User: What surface does the binder cover on this possible ethyl tert-butyl ether degradation protein, EthD from Actinomycetes?
Target: MFRISVCYGQPTDPEAFDDYYGQTHVPLTLKIPGLTGFTTGKPRSLKPGQDAPYYMVATLSFDSAEALKAALKSPEMASAGADVANFATGGVTLYSTEEINRG
Starting nanobody binder: QVQLQESGGGLVQAGGSLRLSCAVSGSLDDNTIFDWYRQAPGKQRELVASLFGDEYTDYADSVKGRFTITRDNAKNTVYLQMNSLKPEDTAVYYCHAFEFTLEPYFTFKEYWGQGTQVTVSS

The predicted pose of the binder on its target:
């Protein structure tokens, strides 16, 4: 399984971020072909007195390399990627993982 | 400039083995999926095997258990070990690289080799 993690830094206006993300970005992301998982969460630090490293983390999952390649070639992926500039005022960090089930 | 060059094809009897090599000239990002495709006469090109990173491999059902994709990073070469070959495996085999980046937009580049003929006689 492949996972793409999209980690957003602290936005200048968190309410505007949340509203735009929920109303505009989520529907664009859900159009991506081959997407088998899409979750978001606001992380909290487990160290007392420390802020989380990111404001929000989104996770996109694909079951195979073939599904990931098809998604990355799609106009829907291009549209979702281009839309990030419309709301991610605190920046974005991206990485991919190939996941191995341990349990 | 990245180039892929296949070698190792040829004529083999059914039940035999071949190892295909794909030499990669140039540098590809770590976010690159390597594939082998094949195309038999009159048929569409089909995915045979995929490799990503150290541990991800996947195979078409028709070759699972018989074919193995590997990579030698020191030689910058991807291999396809083909065992228990059948006449149905007769095709031109293509090496493919799918390099992707996730910033600032999701983008990709594809690279194809010229192909190597594998012919399996009965």
């Amino acid at each position: 399984m492949f996972r793409i993690s999209v980690c957003y830094g602290q936005p200048t206006d968190p309410e505007a971020f949340d509203d735009y993300y929920g109303q505009t970005h989520v529907p664009l992301t859900l159009k991506i072909p081959g997407l088998t998982g899409f979750t978001t969460g606001k992380p909290r630090s487990l160290k007392p007195g420390q802020d989380a490293p990111y404001y929000m983390v989104a996770t996109l999952s694909f079951d195979s390399a073939e599904a990931l390649k098809a998604a990355l070639k799609s106009p829907e992926m291009a549209s979702a990627g281009a839309d990030v500039a419309n709301f991610a005022t605190g920046g974005v960090t991206l990485y991919s993982t190939e996941e191995i089930n341990r349990g | 400039q990245v180039q892929l060059q296949e070698s190792g094809g040829g004529l083999v009897q059914a039940g035999g083995s071949l190892r295909l090599s794909c030499a990669v000239s140039g540098s590809l990002d770590d976010n690159t999926i390597f594939d082998w495709y094949r195309q038999a006469p009159g048929k569409q090109r089909e995915l045979v095997a995929s490799l990503f990173g150290d541990e991800y491999t996947d195979y078409a059902d028709s070759v699972k258990g018989r074919f193995t994709i590997t990579r030698d990073n020191a030689k910058n070469t991807v291999y396809l070990q083909m065992n228990s070959l059948k006449p149905e495996d007769t095709a031109v085999y293509y090496c493919h690289a799918f390099e992707f980046t996730l910033e600032p937009y999701f983008t990709f580049k594809e690279y194809w080799g010229q192909g190597t003929q594998v012919t399996v006689s009965s």

Expert: It covers a helical stretch and the neighboring strands. Every structure and outcome here comes from computation, with no experimental measurement. Numbering is sequential along each chain, without an antibody scheme. Mutations are always in the binder, and each variant is built on and compared with the best design so far.

User: Does E55G sacrifice predicted binding strength?

Expert: Yes, a great deal. E55 in CDR2 packs against target I100, and with glycine no reliable binding arrangement emerges. Losing the side chain, or loosening the backbone, may be responsible.

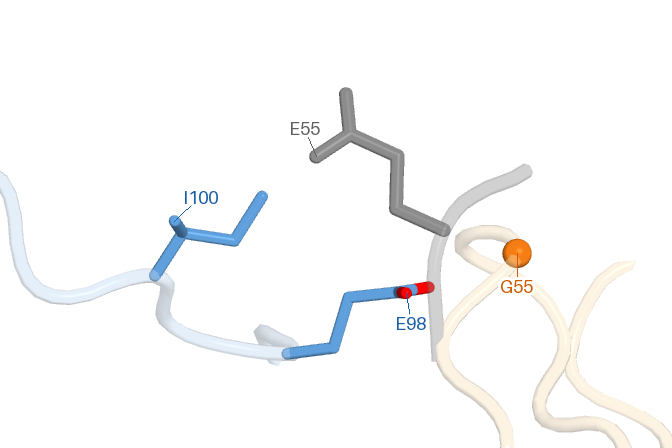
E55G overlaid on the earlier pose near target E98 and I100, with the old side chain gray, the new orange and target residues blue. Only one of the repeated predictions is pictured each time, with dashes for its possible hydrogen bonds; a bond that most other predictions lack is treated as absent in the text.

User: Is predicted binding increased, decreased or unchanged by F52L?

Expert: Decreased. Leucine at this CDR2 position still touches target F2 and E98, but probably covers them less well than a broad aromatic ring.

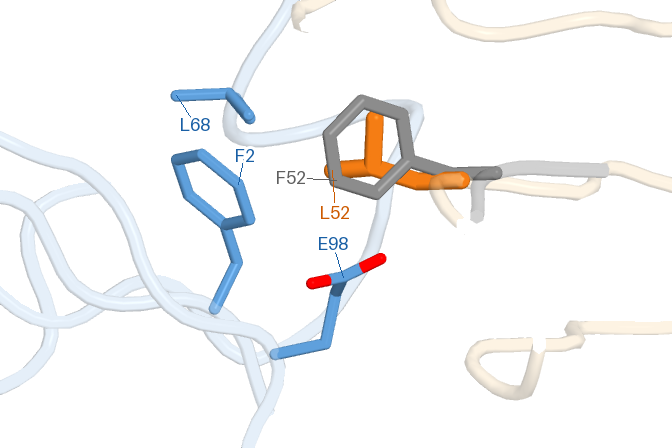
F52L with target F2, L68 and E98.

User: True or false: Y56S would boost predicted affinity.

Expert: False; it falls sharply. Y56 in CDR2 packs against target F2, S64, A65 and E98 and hydrogen-bonds to the A65 backbone. Little serine reaches only E98, the binder shifts, and neighboring contacts disappear, suggesting that the ring anchors this loop.

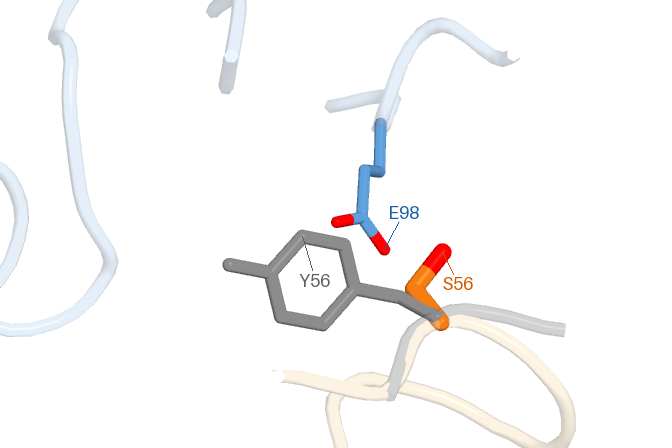
Y56S near target E98, with the old binder overlaid on the new pose.

User: What is the net effect of E55R on modelled binding?

Expert: Essentially none. Arginine keeps the packing on target I100, despite sitting near the likewise positive target R102. Given the glycine result, having a side chain here seems to matter more than its charge.

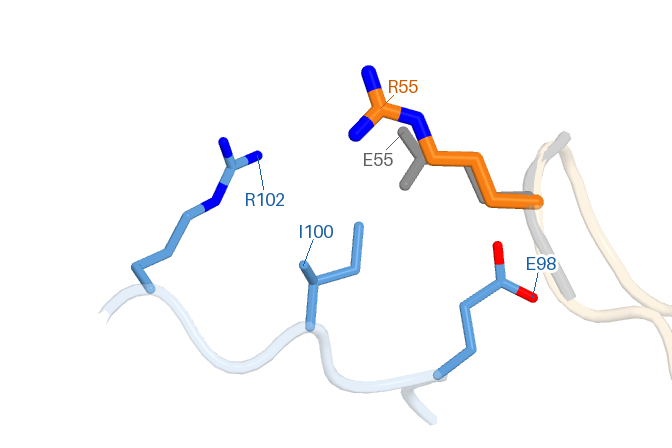
E55R with target E98, I100 and R102.

User: In what direction, if any, would D54K move predicted binding?

Expert: It stays put. Both residues only graze target E98 from CDR2, so the reversed charge probably has little to act on.

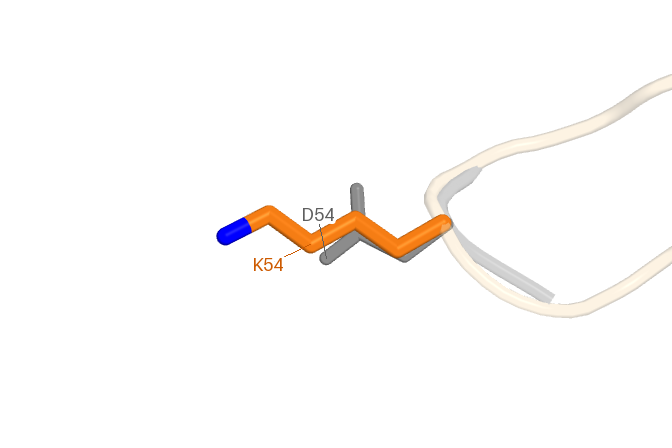
D54K, with no target residue close enough to draw.

User: Does N31G/L102I/P104D give up predicted strength?

Expert: Yes, heavily. Glycine in CDR1 loses N31's hydrogen bond to target S96. In CDR3, isoleucine keeps the contact with target L94, while position 104 has no steady partner either way. Some CDR2 contacts go too, and no single mutation can be blamed.

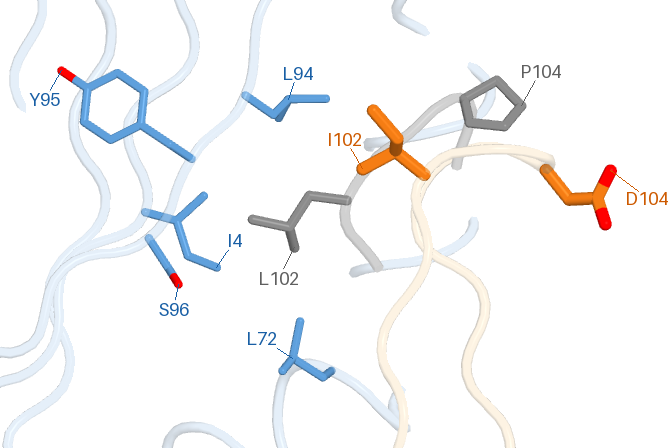
L102I/P104D with target I4, L72, L94 and S96.

User: How would you classify the effect of Y56H on computed binding?

Expert: As a decrease. Histidine packs on target F2 and E98 and hydrogen-bonds to E98, but the smaller ring no longer reaches target S64 or A65.

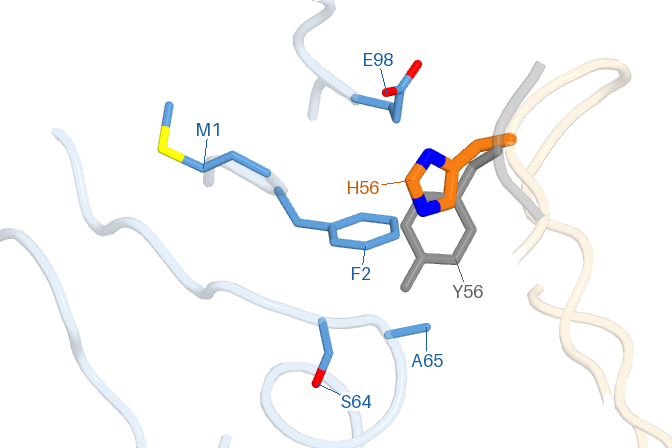
Y56H with target F2, S64, A65 and E98.

User: True or false: I33F/Y105F/F106L raises predicted affinity.

Expert: False; it stays about level. F33 in CDR1 adds target F2 and L68. In CDR3, F105 trades target A82 for V84 and L94, and L106 also reaches L94. The extra nonpolar contact may be offset by lost hydrogen bonds, from binder Y37 to target K69 and binder Y56 to target A65.

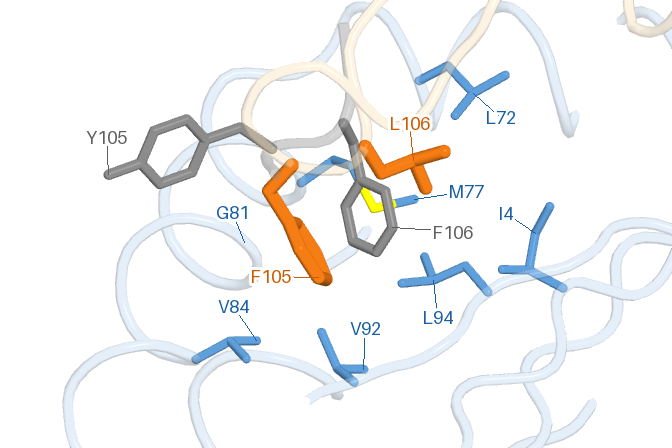
Y105F/F106L with target L72, M77, G81, V84 and L94.

User: What is the net predicted effect of F98Y/E103N/F106N?

Expert: A large loss, with no dependable pose. In CDR3, F98 normally lies against target K69, L72 and K73, F106 covers L72 and M77, and E103 only brushes L94. Added polarity may suit this greasy surface poorly, though the mutations cannot be separated.

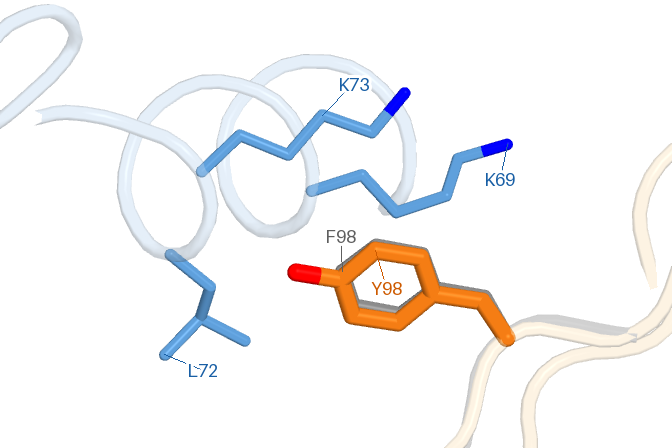
F98Y overlaid on the earlier pose near target K69, L72 and K73.

User: Which way, if any, does F98I move modelled binding?

Expert: Steeply downward, and the binder finds no convincing placement. Hydrophobicity alone appears insufficient: the flat ring probably fits across target L72 and the carbon chains of K69 and K73 as branched isoleucine cannot.

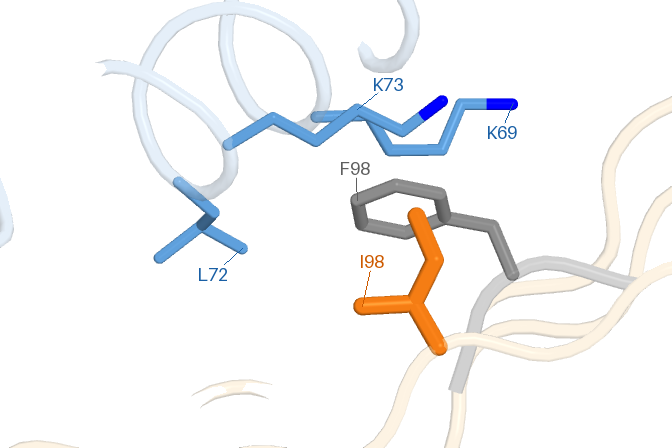
F98I with target K69, L72 and K73.

User: Does Y56I cost predicted strength?

Expert: Yes. Isoleucine retains packing on target F2 and E98 but loses S64 and A65, and binder I33, F52 and E55 lose contacts too. Its bulk may explain why it suffers less than serine.

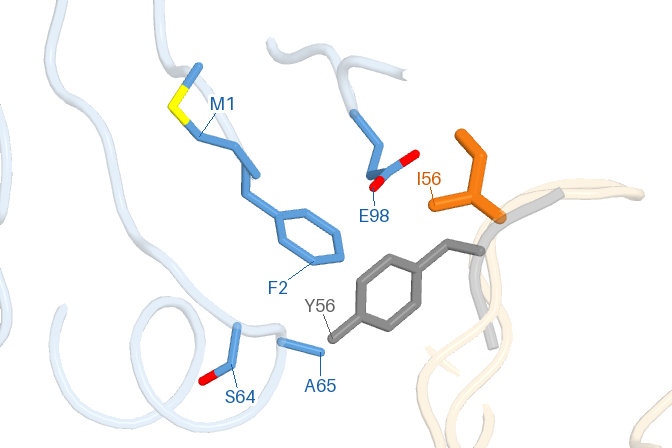
Y56I with target F2, S64, A65 and E98.

User: Does L102E leave predicted binding increased, decreased or unchanged?

Expert: Greatly decreased. Glutamate gives up leucine's packing on target L94. Binder Y105 gains target V84, V92 and L94, but CDR2 loses its contact with target I100 and hydrogen bond to A65. The cost may lie in this wider rearrangement.

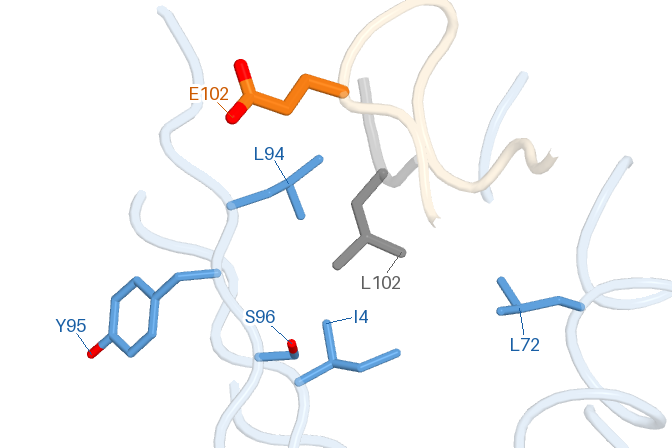
L102E with target I4, L72, L94 and S96.

User: True or false: Y56L improves computed affinity.

Expert: False; it drops. Leucine also holds target F2 and E98 without reaching S64 or A65. Tyrosine's length and hydroxyl seem to let it span both patches.

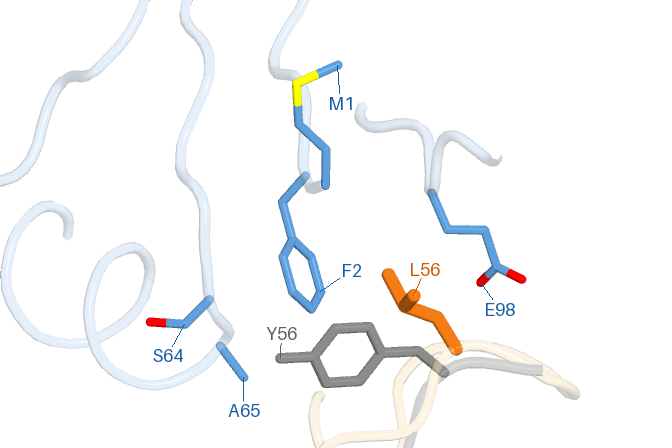
Y56L with target F2, S64, A65 and E98.

User: What does F106E/F108H/E110M do to predicted binding overall?

Expert: It brings a net loss, with the binder sitting differently. The CDR3 phenylalanines give up their packing on target L72, M77 and K73, and H108 merely skims target A78. Methionine cannot replace E110's salt bridge to target K73. Any of these losses could contribute.

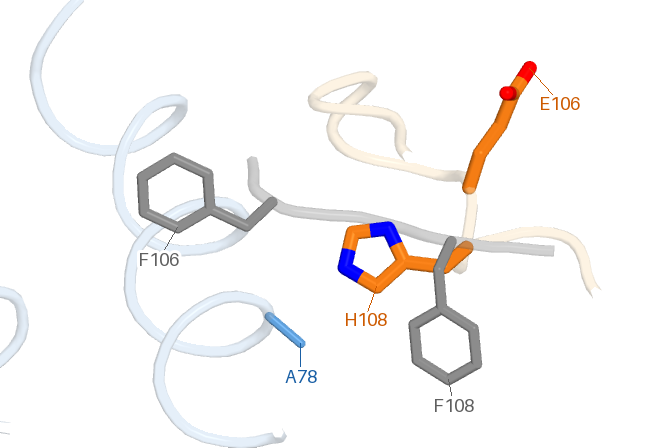
F106E/F108H near target A78, with the old binder overlaid on the new pose.

User: In what direction, if any, does F100L/L102D/Y105I move predicted binding?

Expert: Upward, making this the best design so far. In CDR3, L100 keeps target L72 but loses L68, and D102 has no steady contact. I105 packs on target G81, V84 and L94, while binder F106 gains target V6 and A80. The loop may settle better into this nonpolar patch, though no mutation earns individual credit. Despite the L102E result, an acidic residue at 102 is tolerated in this combination.

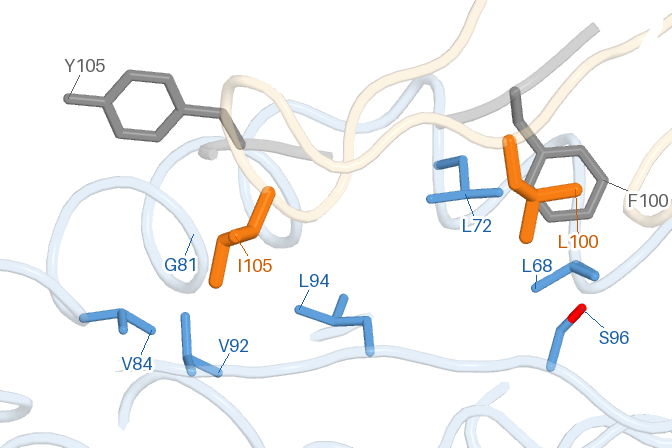
Y105I/F100L with target L68, L72, G81, V84 and L94.

User: Does adding I105N/T107I/E110W sacrifice predicted strength?

Expert: Yes, severely, leaving no trustworthy pose. Asparagine puts a polar group where I105 meets target V84 and L94, and tryptophan removes the charge paired with target K73. T107 only grazes target L72 beforehand. The first two mutations are plausible causes, but neither is isolated.

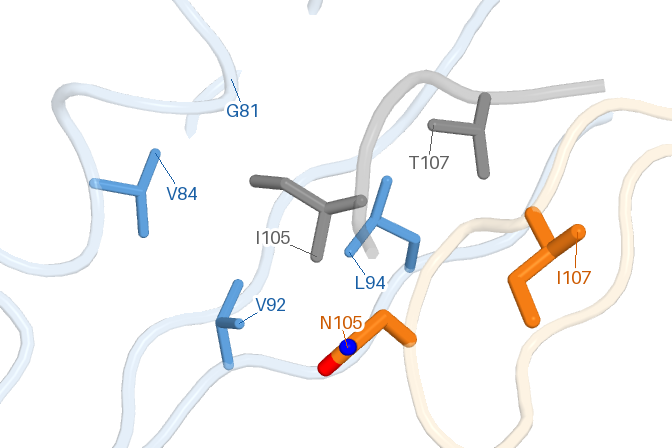
I105N/T107I overlaid on the earlier pose near target G81, V84, V92 and L94.

User: How would you classify predicted binding after G53P/E55G/Y56S?

Expert: Much decreased, again without a credible pose. CDR2 loses the side chains that cover target I100, F2 and A65, while proline replaces a glycine at the fringe of target E98. E55G and Y56S each did badly alone on the starting design, which fits.

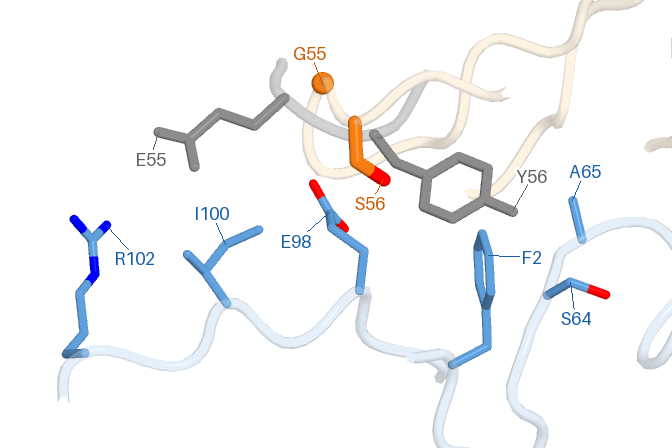
Y56S/E55G overlaid on the earlier pose near target F2, A65, E98 and I100.

User: True or false: G53P alone would boost predicted affinity.

Expert: False; it falls a long way. Glycine has little contact to lose, so proline's rigid backbone probably reshapes CDR2. The binder shifts and gains some contacts, but I33, Y37 and F52 let go of target A65, K69 and E98, respectively.

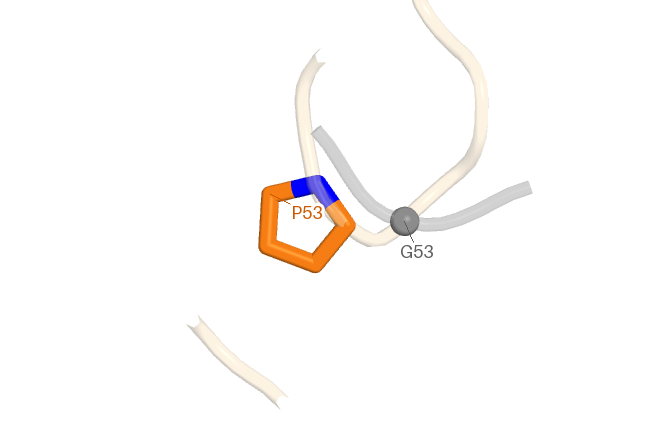
G53P, with the old binder overlaid on the new pose and no target residue close enough to draw.

User: What is the net effect of F108Y on modelled binding?

Expert: A net gain, and the mutation is kept. Tyrosine packs on target L72 and K73 just as phenylalanine does, while binder Y56 loses its contact with target S64. These contacts do not explain the improvement.

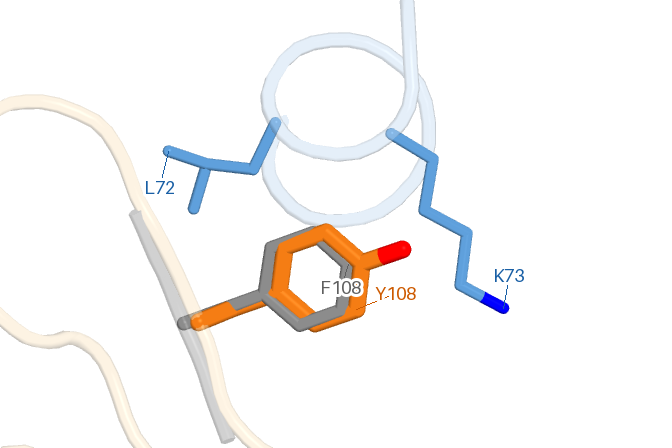
F108Y with target L72 and K73.

User: Which design is best overall?

Expert: The one carrying F100L/L102D/Y105I/F108Y, which is predicted to bind far better than the start, with a confidently modelled interface.
Final sequence: QVQLQESGGGLVQAGGSLRLSCAVSGSLDDNTIFDWYRQAPGKQRELVASLFGDEYTDYADSVKGRFTITRDNAKNTVYLQMNSLKPEDTAVYYCHAFELTDEPIFTYKEYWGQGTQVTVSS

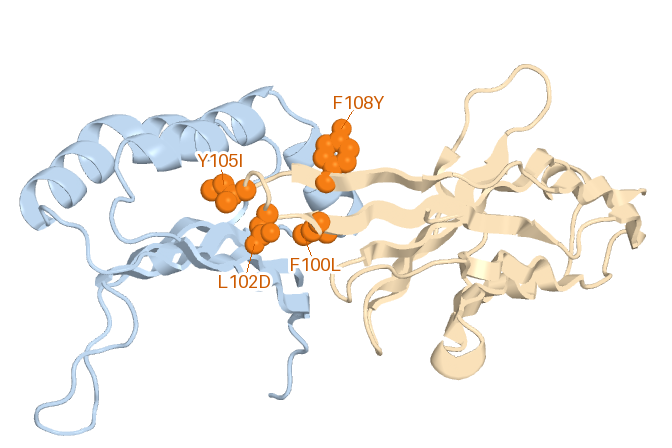
The final complex, with the target pale blue, the binder pale orange and side chains that differ from the start as orange spheres.

User: What does this target want from a binder?

Expert: The predictions favor aromatic rings at binder F52 and Y56 over target F2 and E98, with the tyrosine also reaching A65. Against the helix bearing target L72 and K73, they favor phenylalanine at binder 98 and tyrosine at 108. Nonpolar binder L100, I105 and F106 cover the patch around target L72, M77, V84 and L94, although that evidence comes from combined mutations.

The best design also retains polar links: binder D35 and Y37 to target K69, E110 to target K73, and N31 to target S96. None is tested alone.

Charge seems flexible at binder 54 and 55. The predictions disfavor smaller replacements for the rings at 52, 56 and 98, proline at 53, glycine at 55, glutamate alone at 102, and combinations that put polar residues at 105 or 106.